User: The target is the regulatory protein RecX from Gammaproteobacteria.

Target sequence: MTSQELYDHAVSLLARRDYASGELTRALSKMTENRENIDKALSRLIECGYLDDHRLITHLIDKYVRKKHGPARIKQEIRQKGFSKELIEQVLDKVDVDWYAMARELKVSKFGDEVASEAKEKNKQIRYLQYKGFSMDMIFEALS

Starting minibinder: MSPRERLLVSLARQVVEELLEDARAMDPAEARAYFELYIDQQAEYPGVAEVVREAYERWKAEQ

Modelled complex:
Amino acid sequence: MTSQELYDHAVSLLARRDYASGELTRALSKMTENRENIDKALSRLIECGYLDDHRLITHLIDKYVRKKHGPARIKQEIRQKGFSKELIEQVLDKVDVDWYAMARELKVSKFGDEVASEAKEKNKQIRYLQYKGFSMDMIFEALS
Amino acid sequence: MSPRERLLVSLARQVVEELLEDARAMDPAEARAYFELYIDQQAEYPGVAEVVREAYERWKAEQ
Repeated sequence: MTSQELYDHAVSLLARRDYASGELTRALSKMTENRENIDKALSRLIECGYLDDHRLITHLIDKYVRKKHGPARIKQEIRQKGFSKELIEQVLDKVDVDWYAMARELKVSKFGDEVASEAKEKNKQIRYLQYKGFSMDMIFEALS
Repeated sequence: MSPRERLLVSLARQVVEELLEDARAMDPAEARAYFELYIDQQAEYPGVAEVVREAYERWKAEQ
């Protein structure tokens, strides 16, 4: 397939929803083994402004923060979208969120303000916050 | 190991058997995802990651 044919197909995909570069690369790779023509199509999409990984990853992080997802869960969710490793780390380093405050707010919202006295209840709270993507350090402070 | 990391390791050990029981009740693909998430959470505290990784290896051995 030519790079023009790949470009036209990619535009049709992008008309339906946003794609990360890695997602779009995987989709186009199902149509051809010609990586050079895929790369040409992707470069043209970026140049035209139809593909903007930095804008998309920033939007996704804001969405997951609003959902009270912790930093590890956000990182995992973003990795699945096919962003470059460098971009993920670059953007995550600049996120201005108080993860400790978020973990505390989530603990209070889900379980109440009381400090759990029973080991079984405390362990339940730890497992929930781990599932939400908070580190053990953040959880320790949230439960204190 | 710092005093802080010792404390966090102790908390991880306190909950690890319950994490393992939860994983045993899950679909295997779901349980794998849970263990991988828990290990990734512990990037700054290798001792904590080791506790979770040990549980993951025990779970894998049961599969």

Every structure and binding outcome here is a prediction, and none comes from measurement.

What does D40W do to the binder?

Model: Asp40, in helix 2, only grazes the target's Ala72 and Lys75. The replacement is predicted to impair binding. The variant has no reliably placed complex, so contacts cannot explain the result, though tryptophan may be too bulky here.

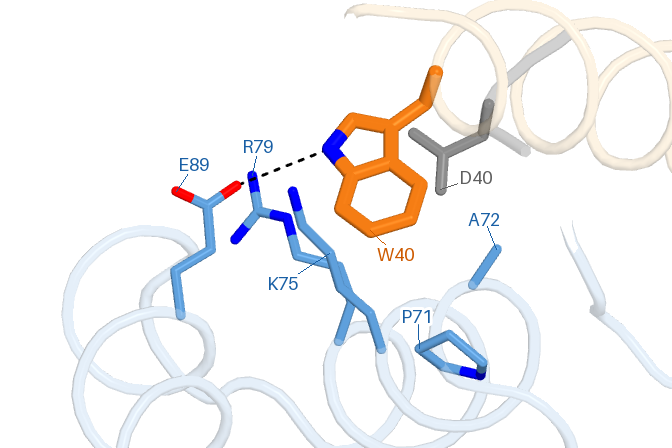
D40W, with the old side chain in gray, the new one in orange, and target residues including Ala72, Lys75 and Arg79 in blue. The close-ups each come from a single predicted structure, whose polar contacts are dashed; the discussion ignores those that don't recur across predictions.

User: What about D22W?

Model: Asp22, in helix 1, forms a salt bridge with the target's Arg127. Predicted binding is about the same. Tryptophan gives up that bridge and rests against the target's Tyr131, while packing shifts along helix 1. The aromatic contact may offset the lost charge pair.

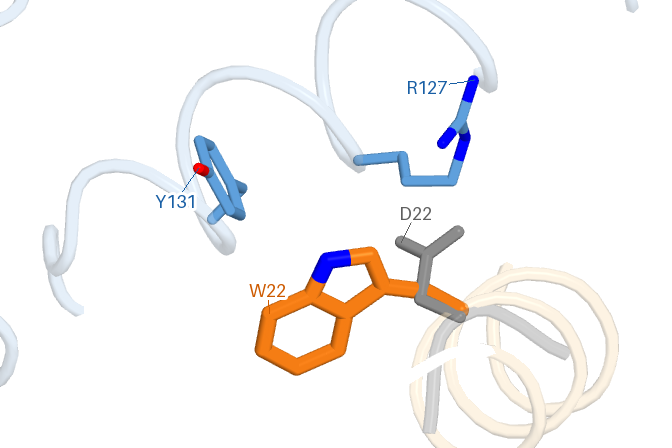
D22W beside target Arg127 and Tyr131, with the old binder superimposed on the new pose.

User: And D40E?

Model: This lengthens the aspartate that brushes target Ala72 and Lys75. The predicted effect is neutral, so the parent sequence stays. Glutamate forms salt bridges with the target's Lys75 and Arg79, but binder Val15 loses contact with target Arg127. The new charge pairs may barely repay the cost of shedding water.

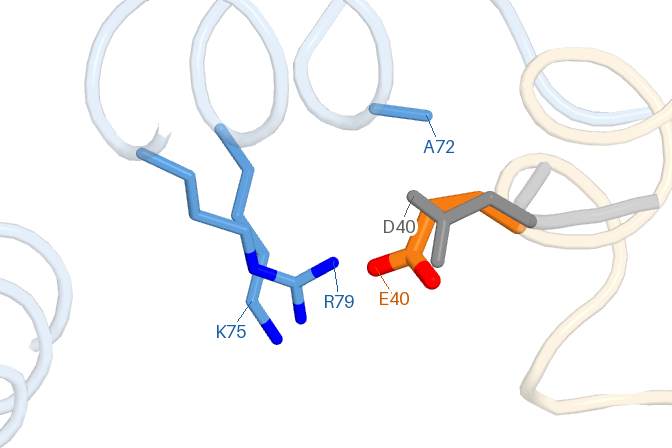
D40E with target Ala72, Lys75 and Arg79.

User: How does A12G fare?

Model: Ala12, in helix 1, lightly touches the target's Met136. Glycine is computed to be unfavorable. No dependable pose emerges, but glycine's flexibility plausibly destabilizes the helix.

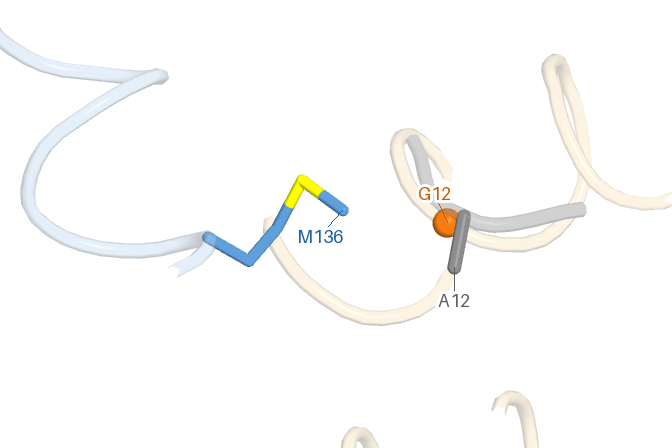
A12G near target Met136.

User: What happens with L8N?

Model: Leu8, in helix 1, nestles against the target's Met136, Asp137 and Phe140. Predicted binding is much weaker. The binder's placement becomes uncertain, probably because a polar amide is a poor partner for methionine and phenylalanine.

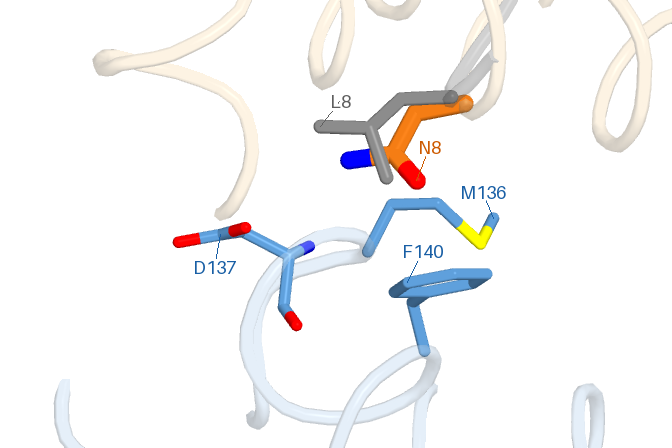
L8N overlaid on the earlier design's pose, with target Met136, Asp137 and Phe140.

User: And its neighbor, L7F?

Model: Leu7 leans on the target's Phe140. The predicted effect is negative. There is no trustworthy pose to inspect, but since both side chains are hydrophobic, the rigid ring may simply have the wrong shape.

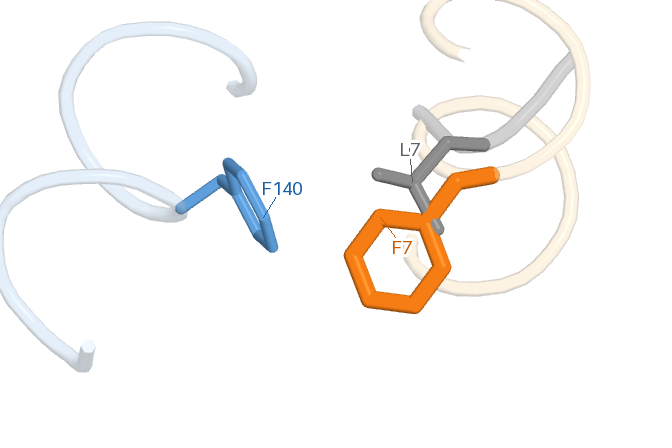
L7F next to target Phe140.

User: What does R4G do?

Model: Arg4, early in helix 1, makes salt bridges with the target's Asp137 and Glu141 and lies against its Phe140. The replacement is predicted to impair binding severely. The complex cannot be modelled with confidence. Glycine offers neither charge pairing nor side-chain packing, and it may also fray the helix.

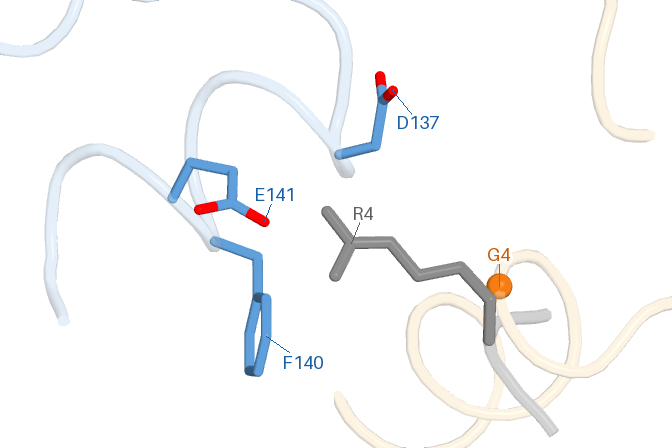
R4G with target Asp137, Phe140 and Glu141.

User: How about L37N?

Model: Leu37, in helix 2, contacts the target's Ala72, Arg73 and Gln76. Predicted binding is weaker. The variant has no well-defined pose; asparagine presumably covers the nonpolar parts of these residues less well than leucine.

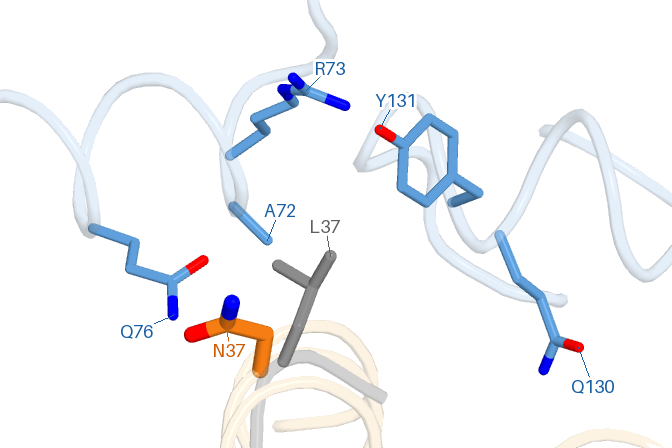
L37N overlaid on the earlier design's pose, with target residues including Ala72, Arg73 and Gln76.

User: What comes of A33R?

Model: Ala33, in helix 2, scarcely reaches the target's Gln76. Arginine is predicted to improve binding, and this variant becomes the parent sequence. Arg33 makes a backbone hydrogen bond with that glutamine, which likely secures this edge of the interface.

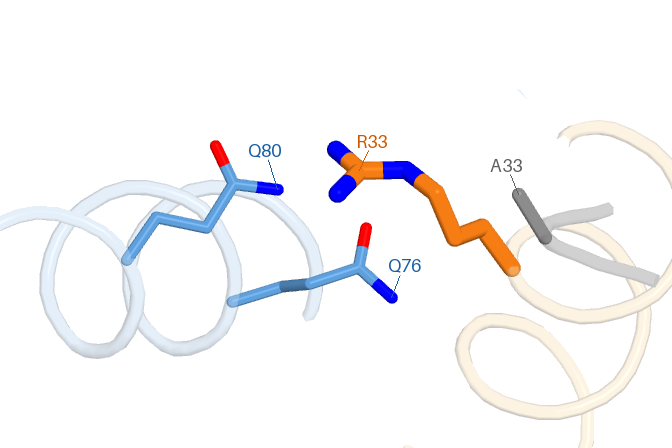
A33R with target Gln76 and Gln80.

User: What does Y34A do on that background?

Model: Tyr34, in helix 2, sits against the target's Tyr131. The replacement is computed to be favorable, so the parent sequence now carries A33R/Y34A. Alanine touches the same tyrosine, and the contacts alone do not explain the gain. Perhaps a smaller side chain lets the target's ring settle more comfortably.

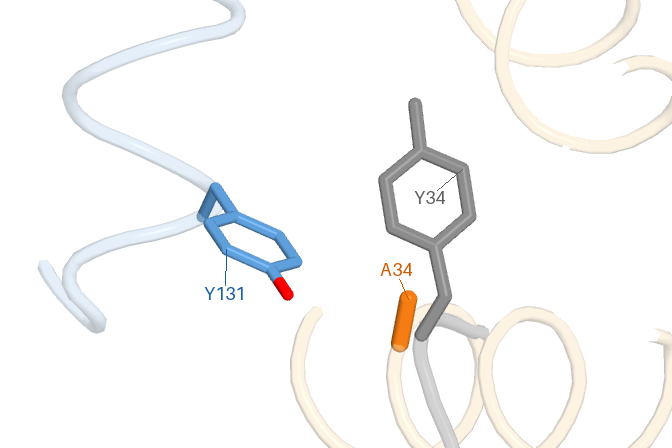
Y34A beside target Tyr131.

User: And Q42T?

Model: Gln42, in helix 2, hydrogen-bonds to the backbone of the target's Met136. The predicted effect is strongly negative. Threonine loses the bond and hardly touches that residue. Binder Leu8 and Gln41 also lose packing with target Asp137 and Phe134, respectively, although binder Tyr45 gains a hydrogen bond to that aspartate. The short, branched threonine probably cannot reach the backbone as an amide does.

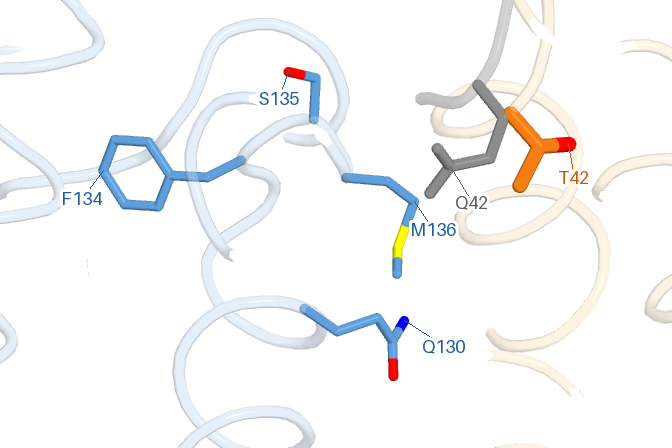
Q42T with target Gln130, Phe134, Ser135 and Met136.

User: How does D22Q compare with the parent sequence?

Model: Here Asp22 both lies against the target's Arg127 and pairs with its charge. Predicted binding is far weaker with glutamine. Only a hydrogen bond to the arginine remains. Losing the charge seems costly when nothing compensates, as tryptophan's packing may have done in the earlier background.

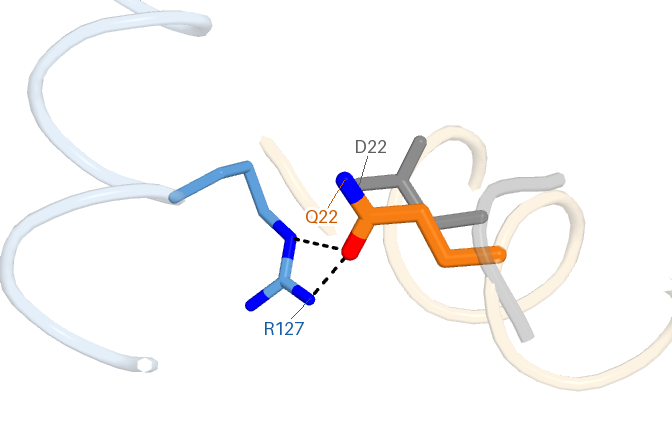
D22Q facing target Arg127.

User: What about Q42N?

Model: This shortens the glutamine that bonds to the backbone of target Met136. Predicted binding is stronger, and the replacement joins the parent sequence. Asn42 preserves the bond, and binder Arg33 gains a hydrogen bond to target Gln80. Unlike threonine, asparagine retains an amide, and it may hold the same interaction with less flexibility to give up than glutamine.

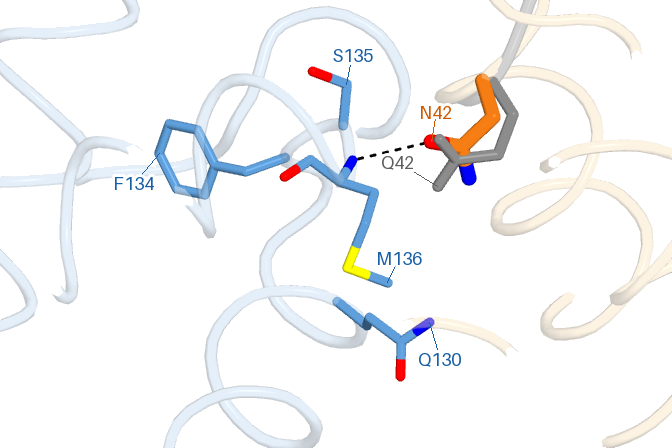
Q42N with target Gln130, Phe134, Ser135 and Met136.

User: What is the effect of Y45N?

Model: Tyr45, in a loop, rests on the target's Asp137. Predicted binding is essentially unchanged, and the parent sequence keeps tyrosine. Asn45 makes no lasting target contact. Binder Val48 now meets target Met136, while binder Arg33 loses its bond to target Gln80. These shifts may balance, or the tyrosine may contribute little.

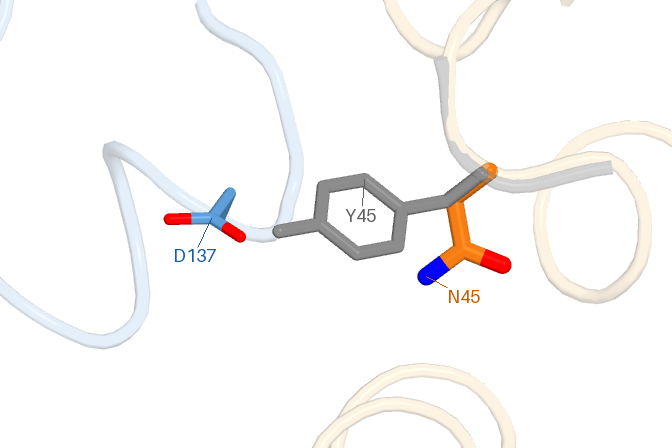
Y45N near target Asp137.

User: And L11W?

Model: Leu11, in helix 1, fits against the target's Met136 and Phe140. Tryptophan is computed to be highly unfavorable. It keeps both contacts and also reaches target Lys122, Ile126, Ile139 and Leu143, while binder Asn42 and Val48 gain packing with target Met136. However, binder Gln14 loses its hydrogen bond to target Asn123, and binder Val15 comes away from target Asn123 and Arg127. The large ring probably props the next turn of the helix off the surface.

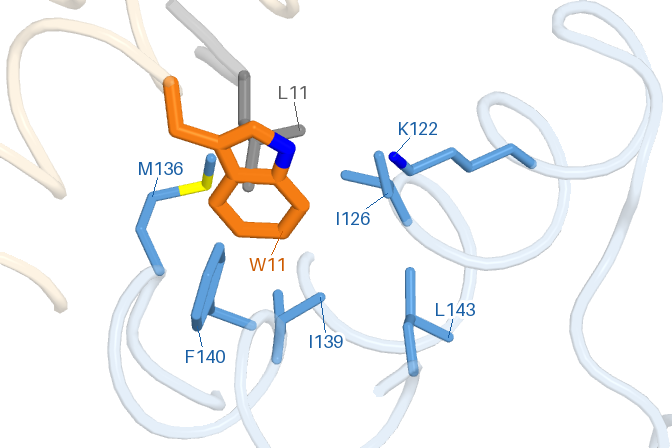
L11W among target Lys122, Ile126, Met136, Ile139, Phe140 and Leu143.

User: What does D22E do?

Model: Asp22 is still salt-bridged to the target's Arg127. The replacement is computed to be neutral and is not carried forward. Glutamate maintains the bridge, and binder Tyr38 gains packing against the same arginine. Charge appears to matter more than length for this pairing.

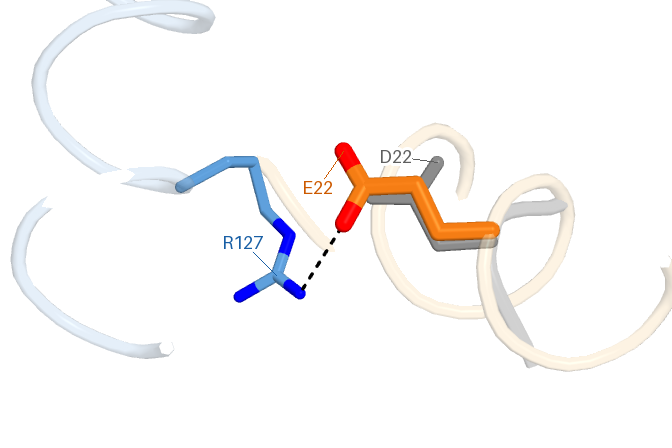
D22E facing target Arg127.

User: Which design ranks highest, and what does this target want from a binder?

Model: The best is A33R/Y34A/Q42N, whose predicted binding is much stronger than that of the starting design.

Final sequence: MSPRERLLVSLARQVVEELLEDARAMDPAEARRAFELYIDQNAEYPGVAEVVREAYERWKAEQ

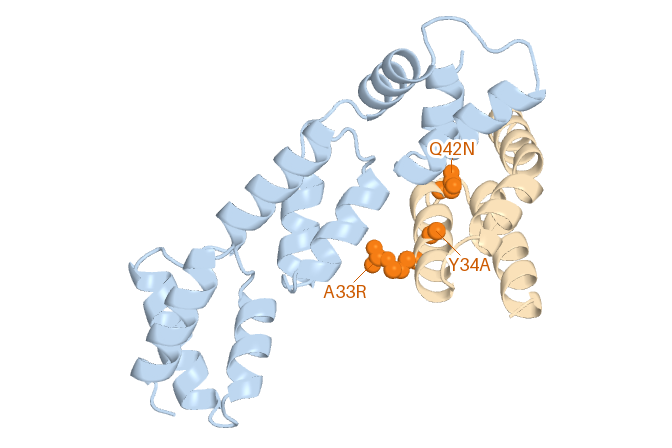
The whole final complex, with the target in pale blue, the binder in pale orange and the side chains of A33R/Y34A/Q42N as orange spheres.

On helix 1, the predictions favor arginine at position 4, facing the target's Asp137 and Glu141, and leucines at 7, 8 and 11 over its Met136 and Phe140 patch. Binder Gln14, Val15, Glu18 and Leu19 cover the region around target Asn123 and Arg127, though no variant tests them directly. Either acidic residue suits position 22, opposite that arginine, and tryptophan is tolerated there in the starting background.

On helix 2, they favor arginine at 33 near the target's Gln76 and Gln80, a small alanine at 34 against its Tyr131, and a hydrophobic leucine at 37. Position 42 does best with an amide, preferably asparagine, that bonds to the backbone of target Met136. Binder Tyr38 and Gln41 add further hydrogen bonds but are not varied. Position 40 accepts either acid, and the ring at 45 looks dispensable.

The predictions argue against glycine at 4 or 12, asparagine in place of leucine at 8 or 37, glutamine at 22, threonine at 42, and bulky aromatics at 7, 11 or 40. Overall, they favor side chains that fit while preserving neighboring interactions, since extra contacts alone do not ensure stronger predicted binding.